# Shaping a nanobody against a Megalocytivirus CARD protein

The surface this nanobody covers is a helical patch on a CARD domain-containing protein from Megalocytivirus. Leucines and a methionine give the patch a hydrophobic character, while aspartates, an arginine and a histidine offer polar partners. Every structure and outcome here is computed, and no binder has been made or tested.

Target sequence: MCSAFSDYESVLRALRMSFLTEFADRHTLMLLMDGLVDVRMLMPDMMVAIKCDTNIRNWARKLIDNACRQGNKVSKVFMILSRSLQPTCAVSVKYASMITQ

Starting nanobody: QVQLQESGGGLVQAGGSLRLSCVASGRNYIISSAVWFRQAPGKERKFVAAIFRRGTDYAESVKGRFTISRDNAKNTVHLQMNSLKPEDTAVYYCHSWIRNLARFYWGKGTQVTVSS

The two are predicted to dock like this:
């Protein structure tokens, strides 16, 4: 085996419900979206579409699902940004354990 | 390493004003999006004010009294706090996106104490 291969997309999918519970805060999700747009992993038009929903939990759903759909690289960046934003949430703790293994 | 520094806290009488600042120490880092939170003793951290790529937002309890702004020339985010009340007493934290690091950071906090 050449090296351990991390499947960030699959891990992020498995943590979907934890993310929805822990990140369903309007201002936290606004920060996350601004960061994702700035690193070009969320299109500004998609951010506008997400924000049309009045239910903040749906913002979280759309953000994590969009990251997973874009594949492993975007899923990794999503986990990195989530960790810098809320280091104690399930996604962040899991990411920390993956990079220390 | 890089650290957000809040400043401008202190002791003030009710009705007074304070101006908080948030800056990334060290290199010339760019703060773009920022949120101020506050935490009173024994209570959970609560949202105060935010400045995003497009727009600002305020907690209902501070609307009309507090103003958030960003000085791009000095890479500083400010929170102007007017008409302060004892209820505003808390440690104030800045939580910001630093663009050239592509990461979010928390500051250590600055104490604001409003006496009656």

Numbering is sequential along each chain and follows no antibody scheme. Each design makes one or two swaps in the template, the best nanobody so far. Swapped residues always belong to the binder and lie in its binding loops, CDR1 to CDR3.

## Design 1: p.Asp57Glu

Asp57 in CDR2 forms a salt bridge with target Arg26 and a hydrogen bond to target His27. The predicted verdict on p.Asp57Glu is improved binding. Glutamate keeps both interactions and also rests against target Met30, so its extra methylene probably adds packing without sacrificing charge pairing. This design becomes the template.

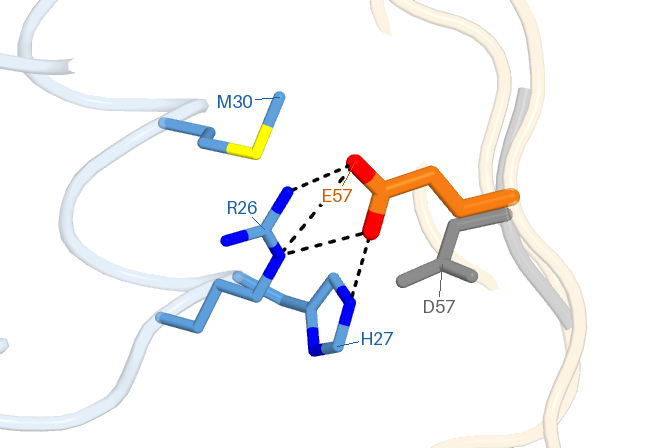
The p.Asp57Glu swap, with the old side chain gray, the new one orange, and target Arg26, His27 and Met30 blue. These views use one predicted model apiece and draw its polar contacts as dashes; the text goes by what most predictions agree on, which may be fewer bonds.

## Design 2: p.Phe104Leu

Phe104 in CDR3 lies against target Leu31, Leu32, Leu81, Ser84 and Leu85, and makes a backbone hydrogen bond to Ser84. The variant's affinity is estimated to be far lower than the template's. Leucine loses Leu32, Leu81 and the hydrogen bond, and binder His95 and Arg103 also shed contacts. Although hydrophobic, it seems too small to span this leucine cluster.

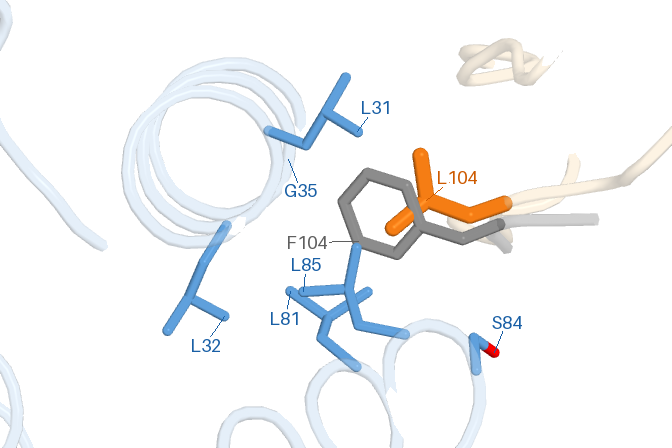
The p.Phe104Leu swap beside target Leu31, Leu32, Leu81, Ser84 and Leu85.

## Design 3: p.Val35Met

Val35 in CDR1 touches target Leu31. In the calculations, p.Val35Met appears to compromise binding severely. Methionine keeps Leu31 and reaches target His27, while binder His95 loses a hydrogen bond to the backbone of target Leu85. The longer chain may crowd a snug space: an added contact need not mean a better fit.

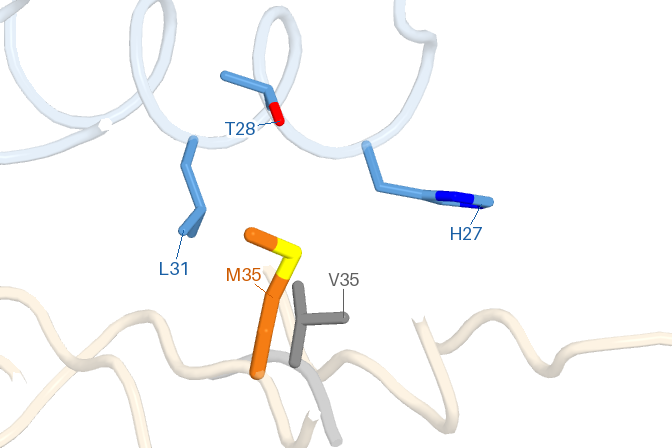
The p.Val35Met swap near target His27, Thr28 and Leu31.

## Design 4: p.Phe52Thr

Phe52 in CDR2 covers target His27, Met30, Leu31 and Asp34. In summary, p.Phe52Thr is a large predicted setback. No reliable bound arrangement emerges, plausibly because a small, polar threonine cannot replace the ring's broad nonpolar face.

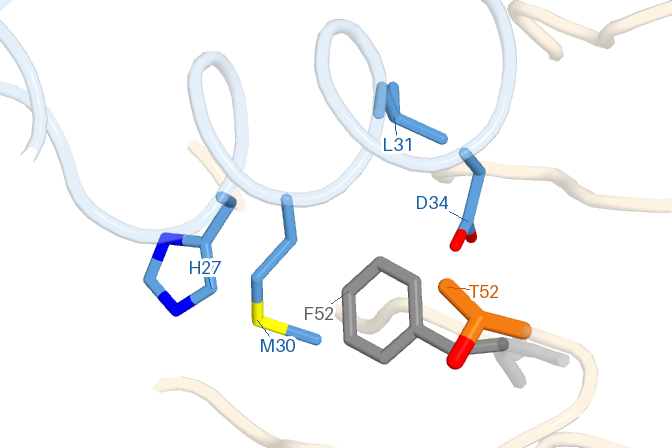
The p.Phe52Thr swap with target His27, Met30, Leu31 and Asp34.

## Design 5: p.Ala34Ile and p.Phe104Trp

Ala34 in CDR1 only grazes target Leu31, whereas Phe104 occupies the target's leucine cluster. Set against the template, this variant's modelled binding is far inferior, and its placement is uncertain. Both swaps add bulk, so crowding is possible, but neither can be singled out.

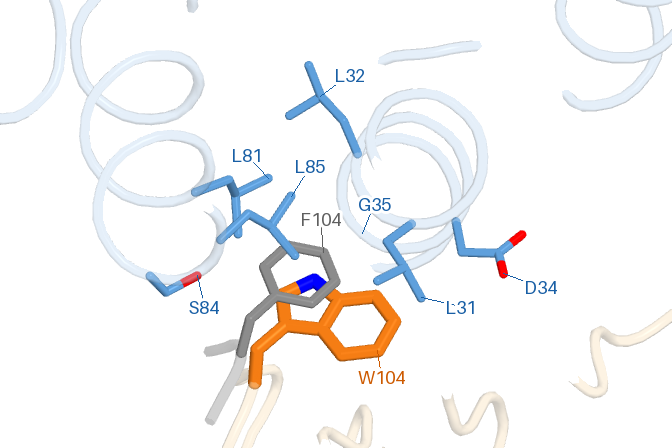
The p.Phe104Trp swap among target Leu31, Leu32, Leu81, Ser84 and Leu85.

## Design 6: p.Phe52Leu and p.Arg103Ile

Phe52 spans the target helix from His27 to Asp34, and Arg103 in CDR3 leans on target Ile80 and Ser84. The computed verdict on the pair is sharply reduced binding. Leu52 retains only target Met30, and Ile103 scarcely reaches Ser84. Both replacements probably cover too little surface, though their shares of the loss are unknown.

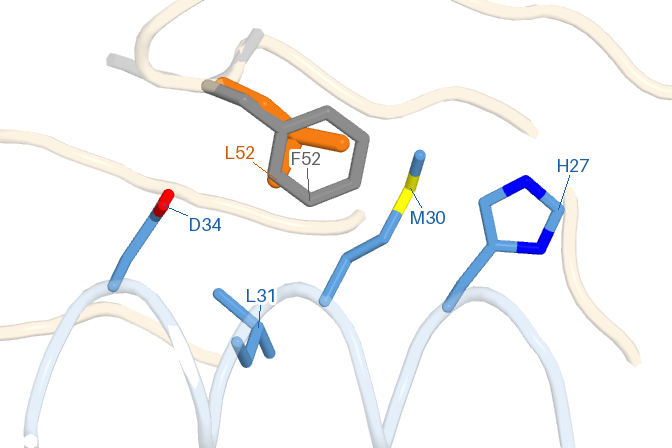
The p.Phe52Leu swap facing target His27, Met30, Leu31 and Asp34.

## Design 7: p.Arg54Ser

Arg54 in CDR2 merely brushes target Val48. The variant's affinity is estimated to be higher than the template's. Serine hydrogen-bonds to target Lys51, and removing a positive charge near that lysine may also ease repulsion. Binder His95 loses its hydrogen bond to target Leu85 here too, so that bond seems dispensable. This design becomes the template.

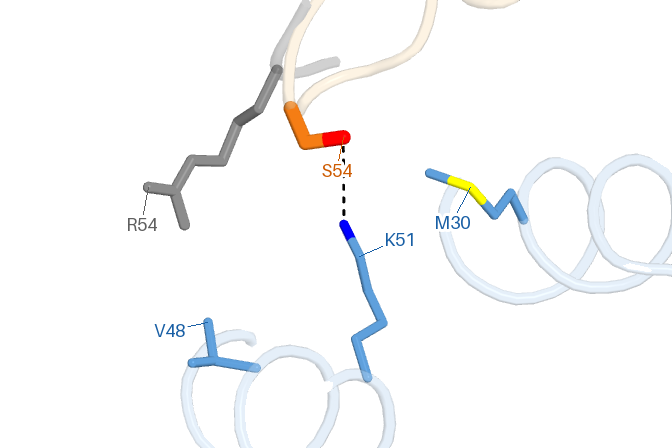
The p.Arg54Ser swap near target Met30, Val48 and Lys51.

## Design 8: p.Ser33Phe and p.Trp97Phe

Ser33 in CDR1 hydrogen-bonds to target Asp34. Trp97 in CDR3 contacts target Gly35, Asp38, Val39 and Leu81, donating a hydrogen bond to Asp38. As modelled, the pair appears to compromise binding. Phe33 touches both aspartates and Phe97 keeps Gly35 and Asp38, but neither ring can donate a hydrogen bond. Leaving these carboxylates against nonpolar groups is a likely cost.

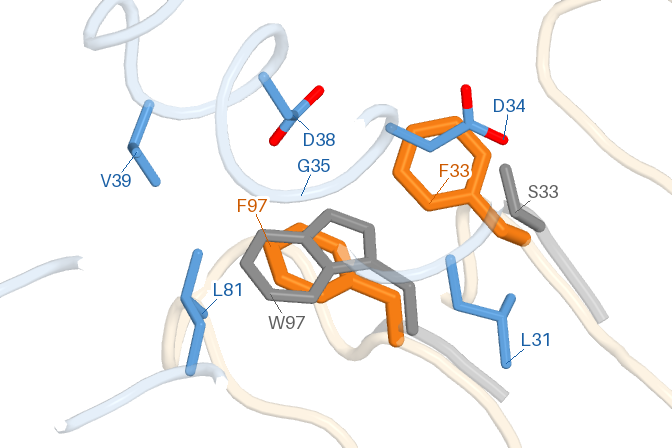
The p.Ser33Phe and p.Trp97Phe swaps with target Asp34, Gly35, Asp38, Val39 and Leu81.

## Design 9: p.Ser54Ile

Ser54 holds the hydrogen bond to target Lys51. In summary, p.Ser54Ile is a predicted setback. Isoleucine finds no lasting contact with the target, which suggests that this site rewards a polar partner for the lysine over hydrophobic bulk.

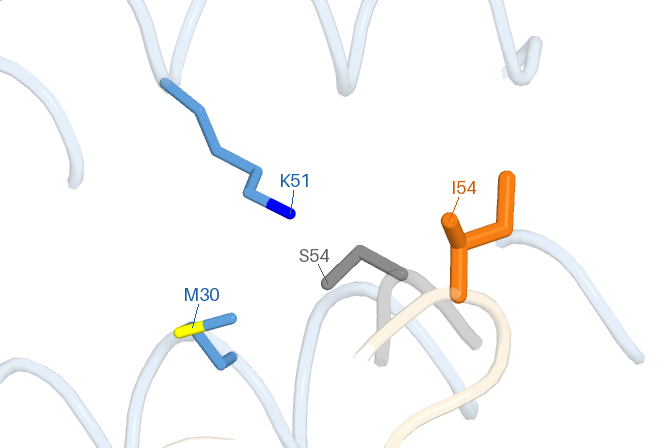
The p.Ser54Ile swap near target Met30 and Lys51.

## Design 10: p.Ser54His and p.Phe104Pro

Ser54 engages target Lys51, and Phe104 combines leucine packing with a backbone bond to target Ser84. Compared with the template, the variant's computed binding is far inferior, with no dependable docked structure. Proline removes both the aromatic ring and the backbone NH, a plausible cause, but histidine may contribute too.

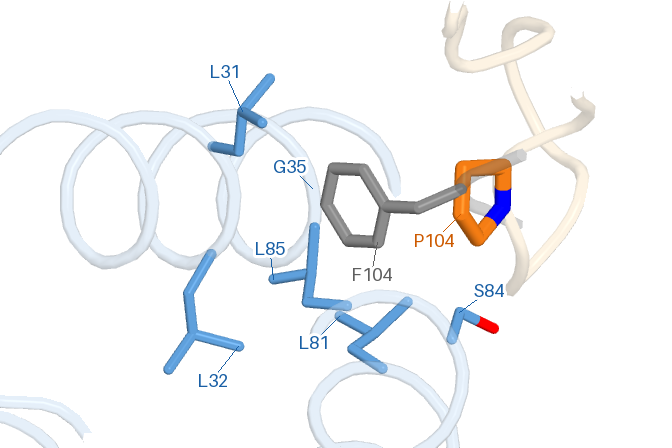
The p.Phe104Pro swap with target Leu31, Leu32, Leu81, Ser84 and Leu85.

## Design 11: p.Val35Thr and p.Phe52Trp

Val35 and Phe52 both rest on target Leu31, with Phe52 extending over target His27 and Met30. The predicted verdict is greatly reduced binding. The model cannot place this nanobody with confidence. Threonine brings a hydroxyl to a nonpolar contact and tryptophan needs more room, so either could disturb the fit.

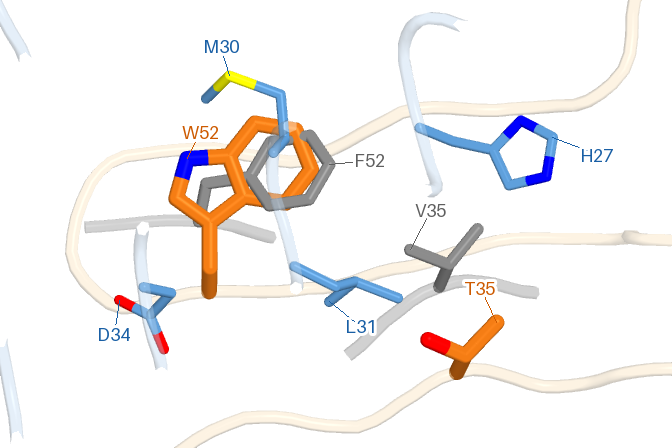
The p.Val35Thr and p.Phe52Trp swaps beside target His27, Met30, Leu31 and Asp34.

## Design 12: p.Arg53Asn and p.Arg103Glu

Arg53 in CDR2 lies along target Asp34 and Val37, with a backbone hydrogen bond to Asp34, while Arg103 meets target Ile80 and Ser84. The variant's affinity is estimated to be lower than the template's. Asn53 preserves the backbone bond but loses Val37, and Glu103 only skims Ser84. Shorter reach may be responsible, as may the loss of positive charge near the target's aspartates.

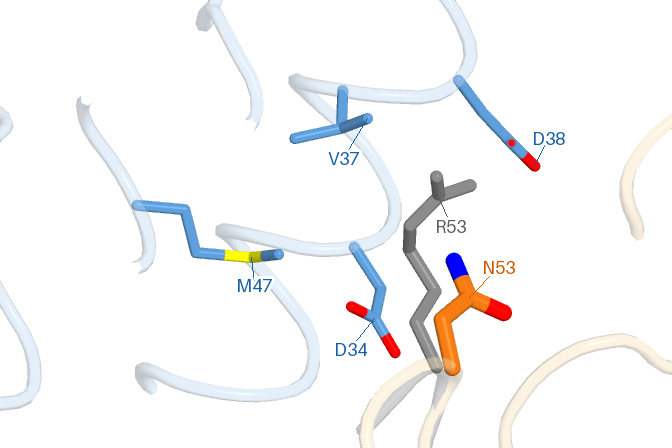
The p.Arg53Asn swap near target Asp34, Val37 and Asp38.

## Design 13: p.Arg99Asn and p.Arg103His

Arg99 in CDR3 forms a salt bridge with target Asp38, and Arg103 lies across target Ile80 and Ser84. In the calculations, the pair appears to weaken binding greatly. Neutral Asn99 hardly meets Asp38, and His103 keeps only Ser84. The missing salt bridge is a reasonable suspect, although its effect is not isolated.

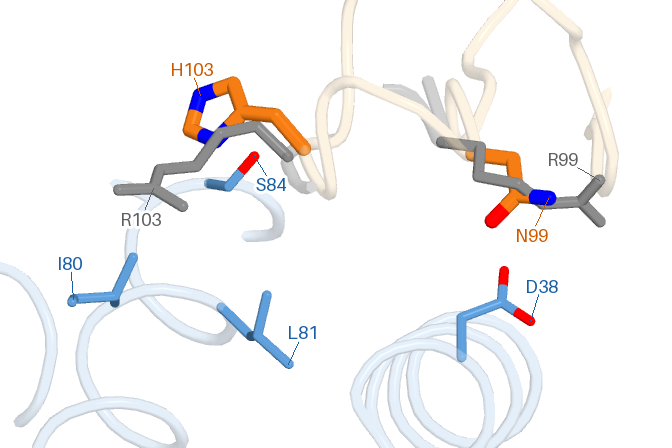
The p.Arg99Asn and p.Arg103His swaps with target Asp38, Ile80 and Ser84.

## Design 14: p.Ser33Asp and p.Ser54Tyr

These serines hydrogen-bond to target Asp34 and Lys51, respectively. In summary, the pair is a major predicted setback, and no trustworthy complex results. Asp33 would put a negative charge beside the target's Asp34, while Tyr54 may be too large to take over serine's role.

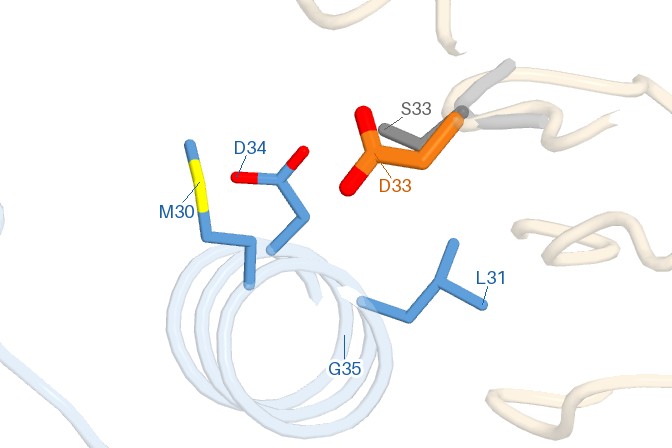
The p.Ser33Asp swap, laid onto the earlier design's pose, with target Met30, Leu31, Asp34 and Gly35.

## Design 15: p.Ser33Ala and p.Arg103Lys

Ser33 offers its hydroxyl to target Asp34, and Arg103 contacts target Ile80 and Ser84. Set against the template, the variant's modelled binding is inferior. Ala33 still touches Asp34 but cannot hydrogen-bond through its side chain, and Lys103 loses Ile80 and only grazes Ser84. New polar links from binder Ser32 and Arg53 to target Asp38 apparently fail to compensate. Lysine's poor contact suggests that positive charge alone does not reproduce arginine's packing.

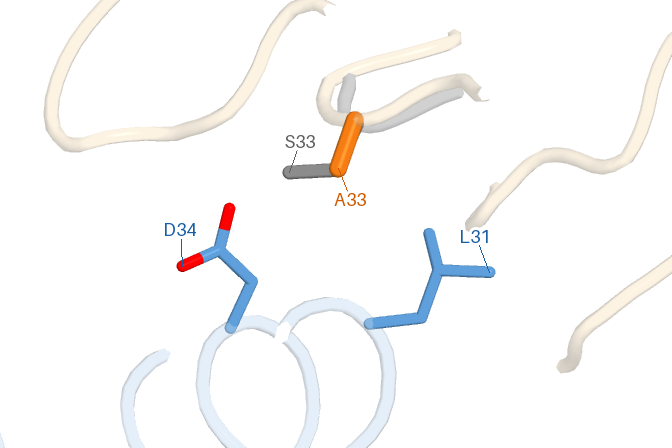
The p.Ser33Ala swap beside target Leu31 and Asp34.

## Design 16: p.Ala34Thr and p.Trp97Tyr

Ala34 lightly touches target Leu31. Trp97 covers target Gly35, Asp38, Val39 and Leu81 and hydrogen-bonds to Asp38. The predicted verdict on the pair is improved binding, and it becomes the template. Thr34 remains marginal to the interface. Tyr97 gives up Val39 and Leu81 but keeps Gly35 and the bond to Asp38, which phenylalanine cannot make. The contacts do not explain the gain, and neither swap can be credited alone.

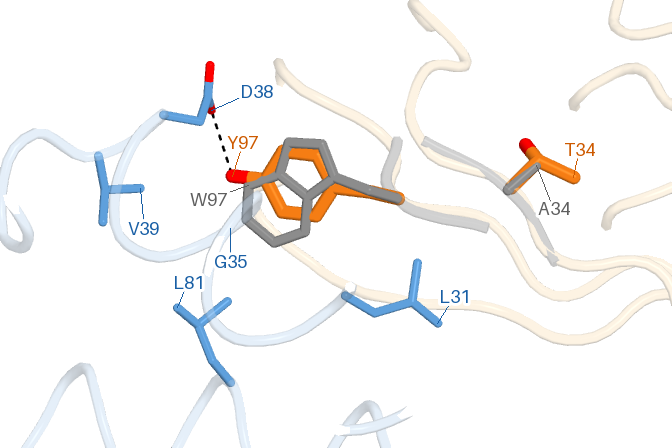
The p.Ala34Thr and p.Trp97Tyr swaps with target Leu31, Gly35, Asp38, Val39 and Leu81.

## What the target favors

Design 16 is the best overall, carrying p.Ala34Thr, p.Arg54Ser, p.Asp57Glu and p.Trp97Tyr. Its interface is modelled with confidence, and its predicted binding is far better than the starting nanobody's.

Final nanobody: QVQLQESGGGLVQAGGSLRLSCVASGRNYIISSTVWFRQAPGKERKFVAAIFRSGTEYAESVKGRFTISRDNAKNTVHLQMNSLKPEDTAVYYCHSYIRNLARFYWGKGTQVTVSS

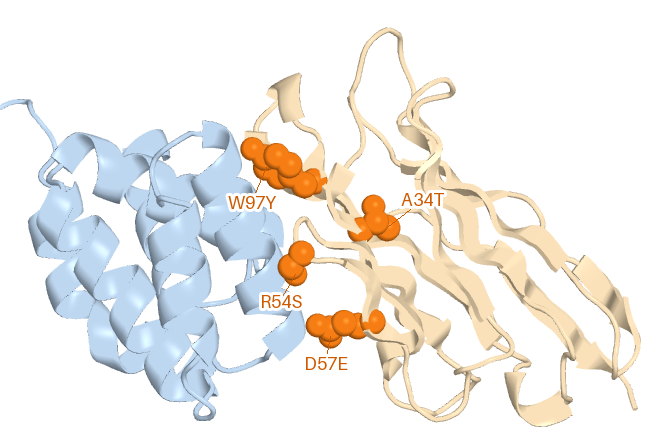
The final complex, with the target pale blue, the binder pale orange and the side chains that differ from the start as orange spheres.

The predictions favor a closely fitted hydrophobic core. Binder Phe52 covers target His27, Met30 and Leu31, binder Phe104 spans target Leu31, Leu81 and Leu85, and a compact Val35 meets Leu31 as well. Binder Phe47 and His95 add packing but remain unvaried.

Around this core, the predictions favor matched polar partners: Glu57 for target Arg26 and His27, a small hydroxyl at binder position 54 for target Lys51, and Ser33 for target Asp34. Target Asp38 is met by Arg99 and an aromatic hydrogen-bond donor at binder position 97. Long arginines at binder positions 53 and 103 reach target Val37 and Ile80. The evidence for positions 33, 53, 97, 99 and 103 comes only from paired swaps and is less certain.

The computed results argue against shrinking either core phenylalanine, lengthening Val35 or putting hydrophobic bulk at position 54. More tentatively, they discourage tryptophan at positions 52 and 104, shortening the contacting arginines, and facing the target's aspartates with nonpolar or acidic side chains.